# Mutating a minibinder against a PadR family regulator

The target is a PadR family transcriptional regulator from Prauserella, possibly a single domain of it.

Target sequence: MEISQLLKGVLDLAVLAVLSEEDGYGYDVLRRLRQAGLDEVGDASVYGTLRRLYKAGLLASYVVASEEGPHRKYYSVNEQGRARLAESAKTWQTFATTMNSLLGDAR

Starting minibinder sequence: SELDEEEIERIIRELAREEAEDAEEMMDGLQETMRKEPNDEAARRERRRLYRELKRLLRKLRRARNIREMRRALEELADYIDRNF

The predicted pose of the binder on its target:
């Protein structure tokens, strides 16, 4: 199974986690996801995820002047987004524990 | 009770404005990635395809002459985004 297929189920969580550390714009989020080891993530998927999270009311946005252009739209995780991240992180932990047990992780 | 036709039109126009803003942001993102990561010809070709189609659909939405055309263009743009992003 490719890492990209696993990522389809958790990209929302990964983007929320990245933005919870520091606000960012689209390409910045993509770059940070890759630096964290998710280097097969596509830019279109990240841009779509930001749109979905924003439309779901989990992100706020603001515009900042950019050295590379007139302005950039930055995203921040709002109160609802932080609650979703906390809840999703708990769900992930339960899922990961279950999968490690099923896969016979002998530690 | 029934929704006012003027209220329905107002909702459609607001959704169109929001979807247009989303499309522009996605187009800006694709251009940024193309500028920063020119190396993979197949990936660059796919980004250009996405960019051009978003641009075409956005223009169609912005040129709508009436609410019927606007609703149709909005649905087409939204569907494209949902299927490709």
């Amino acid at each position: 199974m490719e890492i990209s297929q696993l990522l389809k189920g958790v990209l929302d969580l990964a983007v929320l986690a990245v933005l919870s550390e520091e606000d960012g714009y689209g390409y910045d989020v993509l770059r940070r996801l890759r630096q964290a080891g998710l280097d097969e993530v596509g830019d279109a998927s990240v841009y779509g995820t930001l749109r979905r999270l924003y439309k779901a009311g989990l992100l706020a946005s603001y515009v900042v002047a950019s050295e590379e252009g007139p302005h950039r739209k930055y995203y921040s995780v709002n109160e609802q987004g932080r609650a979703r991240l906390a809840e999703s992180a708990k769900t992930w932990q339960t899922f990961a524990t279950t999968m490690n047990s099923l896969l016979g992780d002998a530690r | 009770s029934e929704l006012d036709e003027e209220e329905i039109e107002r909702i459609i126009r607001e959704l169109a404005r929001e979807e247009a803003e989303d499309a522009e942001e996605m187009m800006d993102g694709l251009q940024e990635t193309m500028r920063k990561e020119p190396n993979d010809e197949a990936a660059r070709r796919e980004r250009r395809r996405l960019y051009r189609e978003l641009k075409r659909l956005l223009r169609k939405l912005r040129r709508a002459r009436n609410i019927r055309e606007m609703r149709r263009a909005l649905e087409e743009l939204a569907d494209y985004i949902d299927r490709n992003f």

All structures and binding outcomes here are computed predictions, and none comes from an assay.

## Trial 1: glutamate 32 to glutamine, glutamate 37 to phenylalanine

Binder Glu32, in helix 1, packs on target Tyr27 and forms a salt bridge with Arg72. Binder Glu37, in the following loop, packs against and hydrogen-bonds to Tyr27 and pairs with target Arg34.

With both mutations, predicted binding comes out far weaker than for the parent sequence, here the starting design. No reliable pose emerges. Removing negative charge beside the target's arginines is a plausible cause, though neither mutation is isolated.

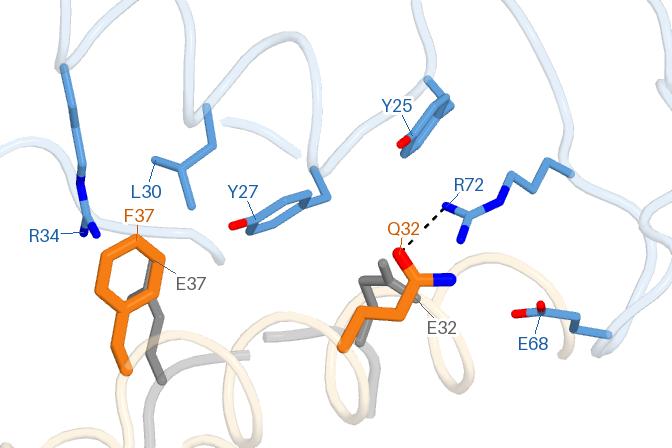
Glutamate 32 to glutamine and glutamate 37 to phenylalanine near target Tyr27, Arg34 and Arg72, with old side chains gray, new ones orange and target residues blue. Dashes in these pictures mark polar contacts in a single prediction; the description keeps to bonds found in a majority of the models.

## Trial 2: glycine 29 to alanine, arginine 47 to tyrosine

Binder Gly29, in helix 1, makes a backbone hydrogen bond to target Tyr47. Binder Arg47, in helix 2, packs and forms a salt bridge with target Asp43, while lying near the like-charged Arg34.

Predicted binding after these mutations is much worse than the parent's, and the binder cannot be placed with confidence. A methyl group may crowd target Tyr47, and tyrosine cannot supply the charge that pairs with Asp43. Either could be responsible.

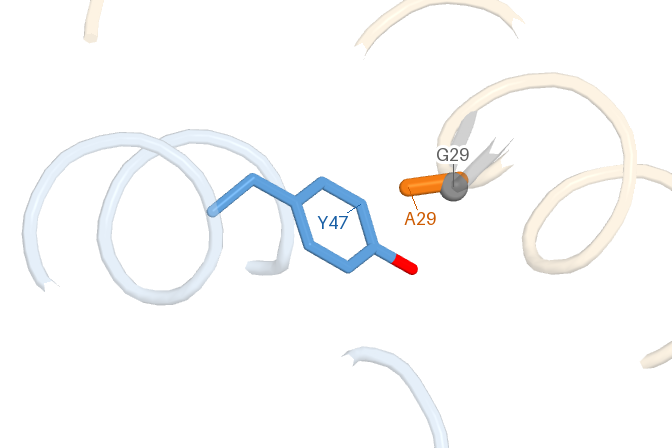
Glycine 29 to alanine beside target Tyr47, overlaid on the parent's pose.

## Trial 3: glutamate 19 to arginine, glutamate 25 to arginine

Both positions lie in binder helix 1. Glu19 forms salt bridges with target Arg51 and Lys55, and Glu25 rests against target Lys73.

When binding is computed for this variant, the result is a large loss relative to the parent, with no dependable pose. Both mutations put positive charge next to positive target residues, so repulsion is likely.

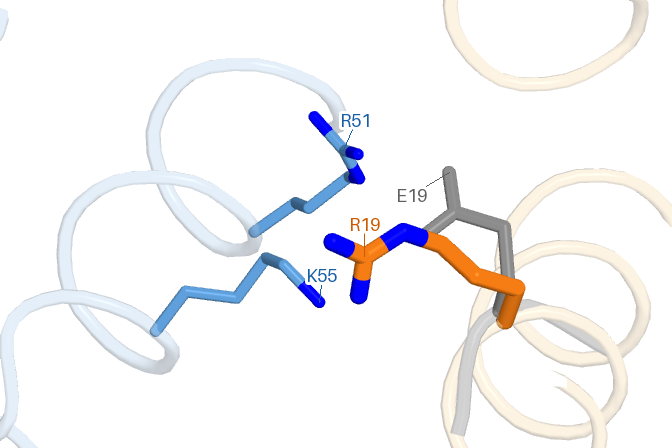
Glutamate 19 to arginine near target Arg51 and Lys55, overlaid on the parent's pose.

## Trial 4: isoleucine 81 to methionine

Binder Ile81, in helix 3, packs against target Arg51.

With methionine here, predicted binding comes out stronger, and this variant becomes the parent sequence. Met81 touches the same arginine, so the contacts alone do not explain the gain. A flexible, unbranched side chain may fit better along the arginine's hydrocarbon stem.

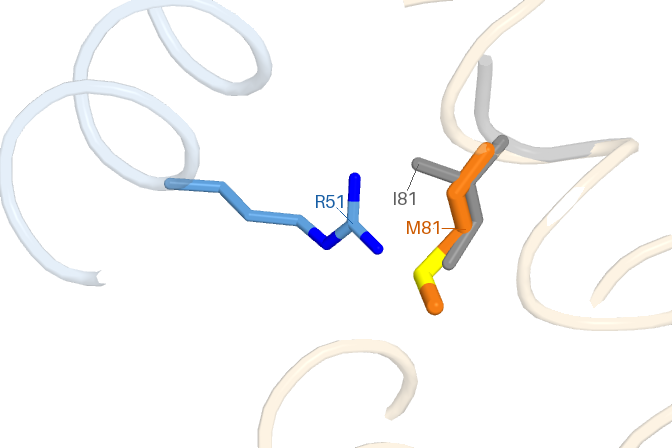
Isoleucine 81 to methionine beside target Arg51.

## Trial 5: glutamate 25 to asparagine, aspartate 82 to glutamate

Binder Glu25 lies against target Lys73, and binder Asp82, in helix 3, forms a salt bridge with target Arg51.

Predicted binding after these mutations is on par with the parent's, and they are not kept. Asn25 still packs on Lys73, and Glu82 still pairs with Arg51. Position 25 seems not to need a negative charge, although the two effects could cancel.

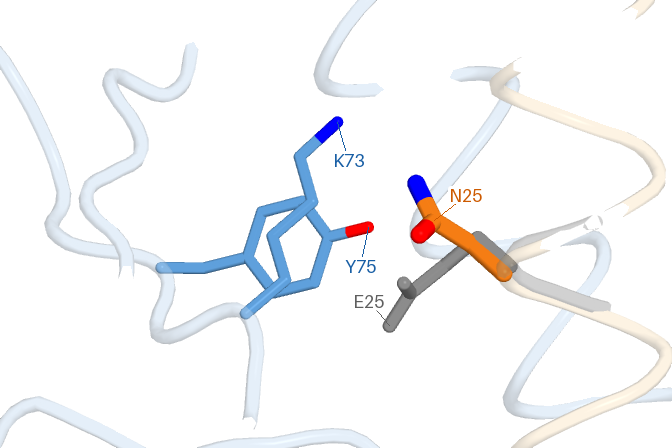
Glutamate 25 to asparagine near target Lys73 and Tyr75.

## Trial 6: aspartate 22 to leucine, arginine 47 to threonine

Binder Asp22, in helix 1, packs on target Arg51 and forms salt bridges with it and Lys55. Binder Arg47 pairs with target Asp43.

The computed result for this variant is a heavy loss of binding relative to the parent. No convincing complex is predicted. Each mutation removes a charge that complements the target, and their contributions cannot be separated.

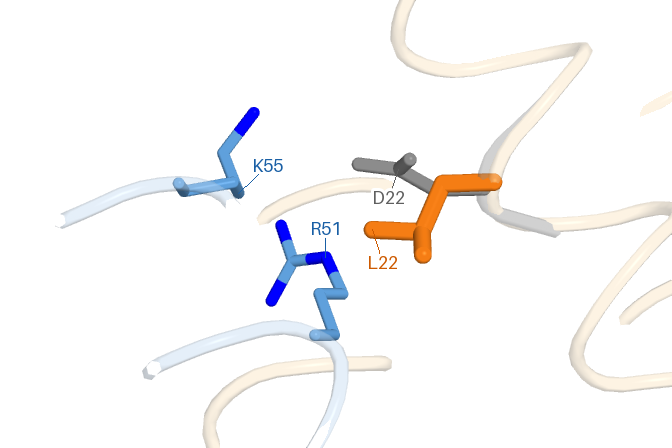
Aspartate 22 to leucine near target Arg51 and Lys55, overlaid on the parent's pose.

## Trial 7: arginine 47 to tyrosine, aspartate 82 to glycine

Binder Arg47 and Asp82 form salt bridges with target Asp43 and Arg51, respectively.

With these mutations, predicted binding comes out far weaker than for the parent, and the pose is uncertain. Neither replacement can form a salt bridge, and glycine may also loosen the end of helix 3. The pair does not reveal whether Asp82 matters by itself.

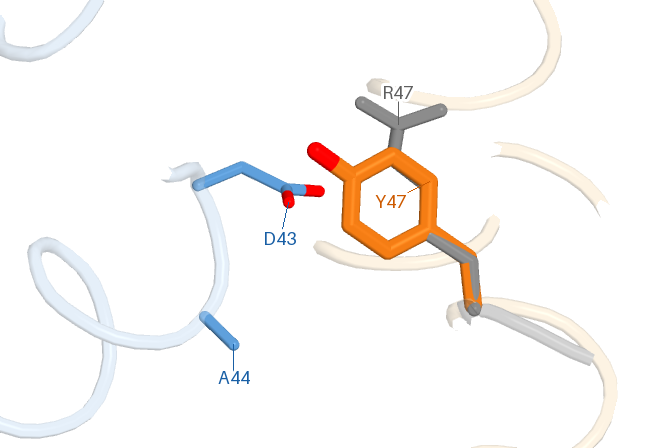
Arginine 47 to tyrosine near target Asp43 and Ala44, overlaid on the parent's pose.

## Trial 8: glutamate 25 to lysine

Binder Glu25 packs on Lys73, which sits in a strand of the target.

Predicted binding after this mutation is much worse than the parent's, with no trustworthy placement. Neutral asparagine is tolerated in trial 5, so the likely problem is the new positive charge beside Lys73. The same effect could contribute to trial 3.

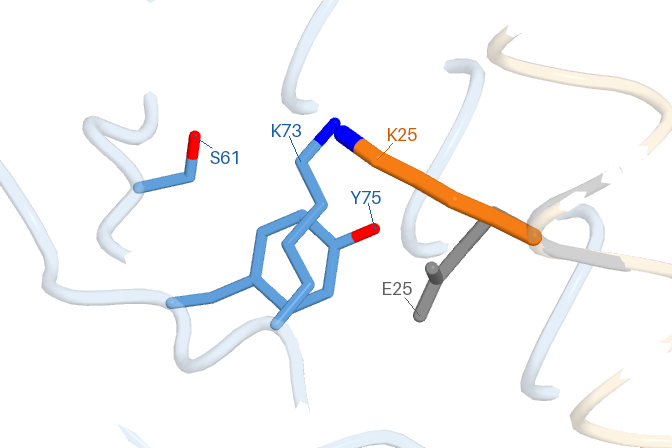
Glutamate 25 to lysine near target Ser61, Lys73 and Tyr75, overlaid on the parent's pose.

## Trial 9: glutamate 25 to phenylalanine, aspartate 82 to glutamate

In the parent, binder Glu25 contacts target Lys73, and binder Asp82 pairs with target Arg51.

Binding is modelled for this variant, and the result is a large loss. Phe25 packs on target Tyr47, Leu50 and Tyr75 instead of Lys73. Binder Glu82 only grazes Arg51, while binder Met26 gains contact with target Gly48.

This variant differs from trial 5 only at position 25, which implicates the phenylalanine. Its ring may shift the binder, so that new hydrophobic contacts come at the expense of the overall fit.

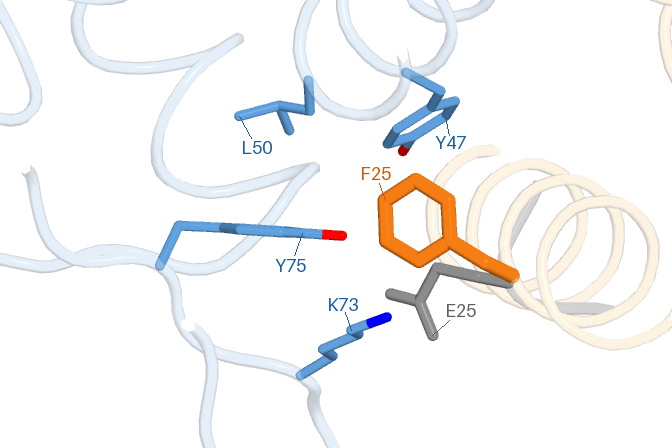
Glutamate 25 to phenylalanine among target Tyr47, Leu50, Lys73 and Tyr75.

## Trial 10: glycine 29 to phenylalanine

Binder Gly29 hydrogen-bonds through its backbone to target Tyr47.

With phenylalanine here, predicted binding comes out far weaker than for the parent, and no reliable pose is found. Glycine probably lets helix 1 approach the tyrosine closely, leaving no room for a ring. The alanine in trial 2 fits this reading, though it is not tested alone.

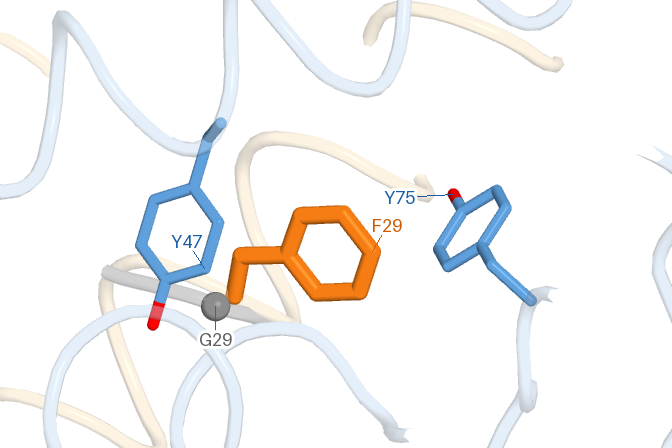
Glycine 29 to phenylalanine near target Tyr47 and Tyr75.

## Trial 11: alanine 78 to tyrosine, phenylalanine 85 to threonine

Binder Ala78, in helix 3, just brushes target Arg51. Phe85, the binder's last residue, packs on target Ala44.

Predicted binding after these mutations is far worse than the parent's, and the binder's placement is unresolved. Tyrosine may crowd Arg51, threonine may cover too little of the surface at Ala44, or both.

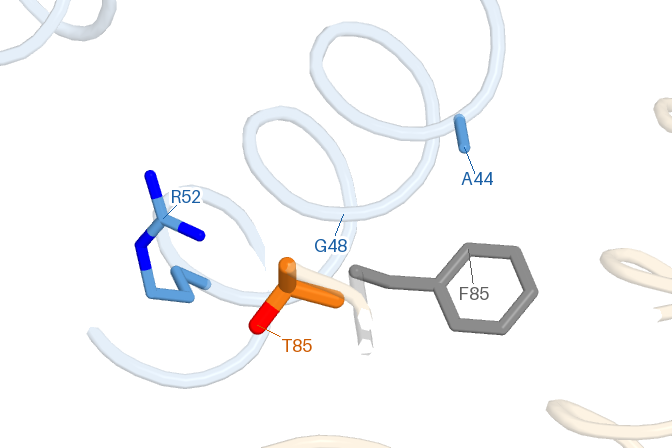
Phenylalanine 85 to threonine near target Ala44, Gly48 and Arg52, overlaid on the parent's pose.

## Trial 12: glutamate 19 to aspartate, threonine 33 to glycine

Binder Glu19 pairs with target Arg51 and Lys55. Binder Thr33, in helix 1, packs on target Tyr27 and Asp43 and hydrogen-bonds to Asp43 and Tyr47.

The computed result for this variant is a gain in binding, and both mutations enter the parent sequence. Asp19 keeps the salt bridges, while Gly33 has only a faint contact with Tyr27. Elsewhere, binder Leu30 now packs on target Asp43, binder Glu32 hydrogen-bonds to target Tyr25, and binder Phe85 reaches target Tyr47.

Removing the threonine side chain may let the surfaces settle closer, offsetting its lost hydrogen bonds. The credit, however, belongs to the pair.

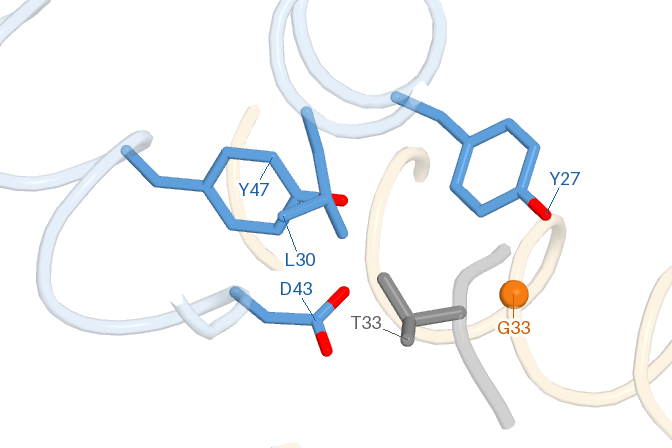
Threonine 33 to glycine near target Tyr27, Leu30, Asp43 and Tyr47.

## Trial 13: aspartate 19 to asparagine, aspartate 22 to asparagine

Both binder aspartates form salt bridges with target Arg51 and Lys55.

With the two amides, predicted binding comes out far weaker than for the parent. The asparagines hardly reach Arg51. Binder Glu25 gains a salt bridge with target Lys73, but hydrogen bonds disappear between binder Glu32 and target Tyr25, and between the binder's Phe85 and target Arg52. Asparagine closely matches aspartate in shape, which points to lost charge as the cause.

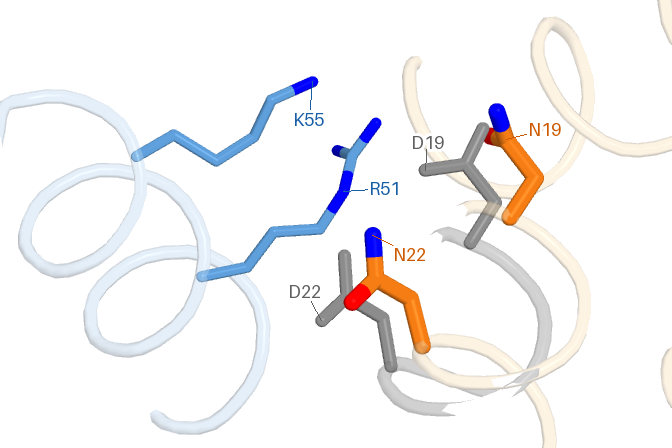
Aspartates 19 and 22 to asparagine near target Arg51 and Lys55.

## Trial 14: arginine 47 to lysine

Binder Arg47 packs and pairs with target Asp43, close to target Arg34.

Predicted binding after this mutation is much worse than the parent's, even though Lys47 retains the packing and the salt bridge. Binder Asp22 trades target Lys55 for Lys73, and binder Glu37 comes near the like-charged Asp43. Binder Leu30 loses its contact with Asp43, and binder Glu32 its hydrogen bond to target Tyr25.

Positive charge alone appears insufficient. Arginine's longer reach and flat guanidinium group may hold the binder in a position that lysine cannot.

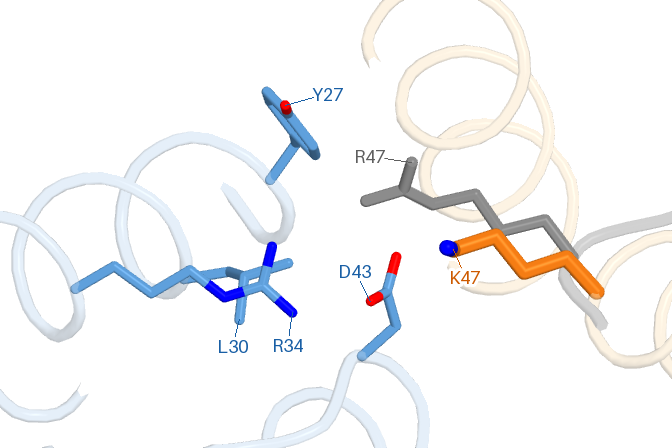
Arginine 47 to lysine near target Tyr27, Leu30, Arg34 and Asp43.

## Trial 15: methionine 26 to leucine

Binder Met26, in helix 1, packs on target Tyr47 and Arg51.

Binding is computed for the leucine variant, and the result is a large loss relative to the parent, without a credible pose. Both residues are hydrophobic, so shape probably matters: branched leucine may not fit where slender methionine does.

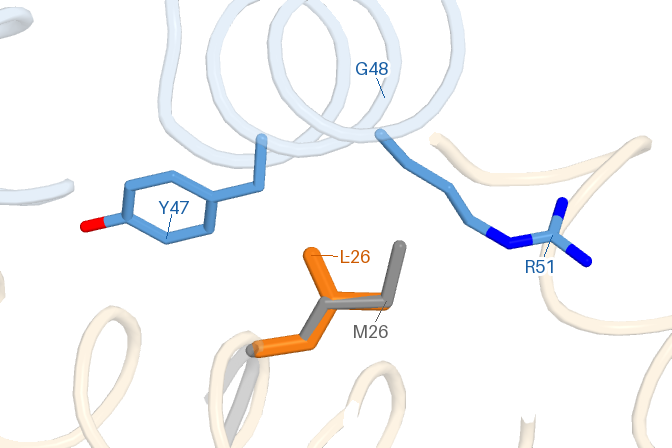
Methionine 26 to leucine near target Tyr47, Gly48 and Arg51, overlaid on the parent's pose.

## Trial 16: aspartate 22 to asparagine

Binder Asp22 lies against target Arg51 and pairs with both Arg51 and Lys55.

With this single mutation, predicted binding comes out far weaker than for the parent, and no pose is well supported. Losing this charge appears sufficient for a large drop, consistent with trials 6 and 13. The need for charge at position 19 remains less certain.

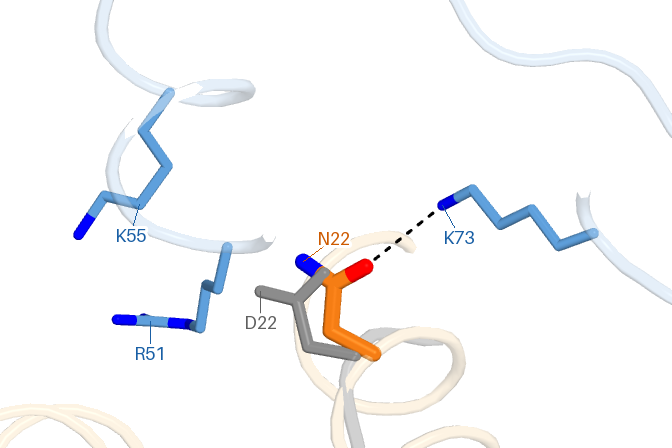
Aspartate 22 to asparagine near target Arg51, Lys55 and Lys73.

## Trial 17: arginine 47 to tyrosine

The salt bridge between binder Arg47 and target Asp43 is present in the parent, and this time tyrosine is introduced alone.

Predicted binding after the mutation is far worse, with no dependable complex. The tyrosine could therefore account for trials 2 and 7, although those use earlier parents. Together with the lysine result, this suggests that the site needs both arginine's charge and its geometry.

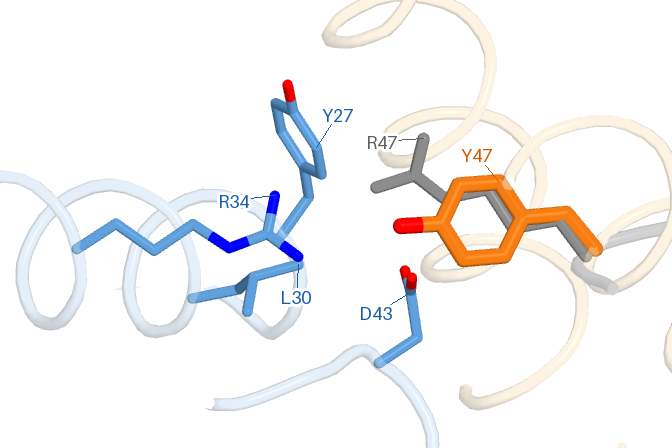
Arginine 47 to tyrosine near target Tyr27, Leu30, Arg34 and Asp43, overlaid on the parent's pose.

## Trial 18: glutamate 25 to alanine

Binder Glu25 packs against target Lys73 without forming a salt bridge in the parent.

The computed result for the alanine variant is a gain in binding, and it becomes the parent sequence. Ala25 still touches Lys73. Binder Asp22 gains a salt bridge with that lysine, and binder Asp28 gains one with target Arg72. Binder Lys36 no longer sits near the like-charged Arg72, while binder Glu32 gives up its hydrogen bond to target Tyr25.

A small, helix-favoring residue may leave room for neighboring acids to reach the target's basic strand. This also fits the tolerance of asparagine and the predicted losses with larger or positive side chains.

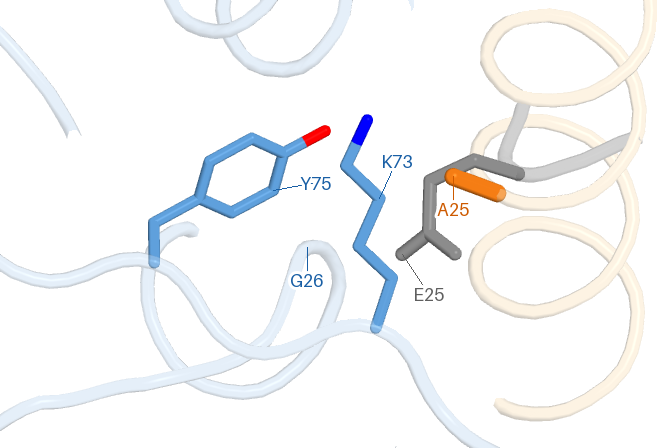
Glutamate 25 to alanine near target Gly26, Lys73 and Tyr75.

## Trial 19: glutamate 32 to leucine

Binder Glu32 packs on target Tyr27 and pairs with target Arg72.

With leucine here, predicted binding comes out about equal to the parent's, and the mutation is not kept. Leu32 packs on target Tyr25 and Tyr27, which may compensate for the lost salt bridge. This hints that the mutation at position 37 matters more in trial 1, though the parent and the replacement at 32 both differ.

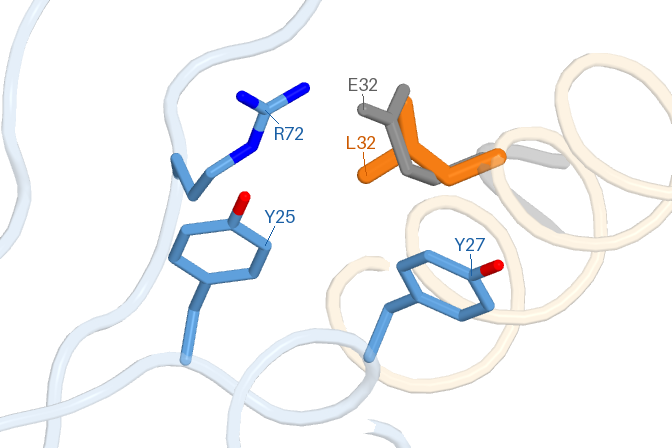
Glutamate 32 to leucine near target Tyr25, Tyr27 and Arg72.

## The resulting design

The best design comes from trial 18. It carries glutamate 19 to aspartate, glutamate 25 to alanine, threonine 33 to glycine and isoleucine 81 to methionine. Its interface is modelled with confidence, and its predicted binding is far better than that of the starting design.

Final sequence: SELDEEEIERIIRELAREDAEDAEAMMDGLQEGMRKEPNDEAARRERRRLYRELKRLLRKLRRARNIREMRRALEELADYMDRNF

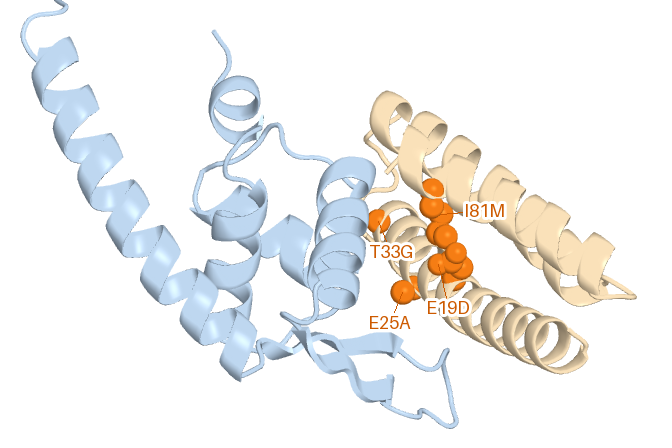
The whole final complex, with the target pale blue, the binder pale orange and side chains that differ from the start as orange spheres.

## What this target wants from a binder

The predictions favor an acidic face on helix 1, opposite target Arg51, Lys55, Arg72 and Lys73. Binder Asp22 has the clearest support. Asp19, Glu21 and Asp28 also form salt bridges with this region, as do Asp82 with target Arg51 and Glu37 with target Arg34, but none is tested alone. Opposite target Asp43, the preference is specifically for arginine at binder position 47.

For packing, the predictions favor flexible methionines at binder positions 26 and 81, both against target Arg51, with Met26 also on Tyr47. Binder Leu30 and Phe85 add hydrophobic cover on that tyrosine. Close approaches seem to need small residues: alanine at 25, glycine at 29 and, judging from a paired mutation, glycine at 33. Position 32 accepts either glutamate or leucine.

The changes to avoid, according to these predictions, are positive charge at binder position 25, aromatic bulk at 25 or 29, a neutral residue at 22, and even the conservative replacements of Met26 by leucine or Arg47 by lysine.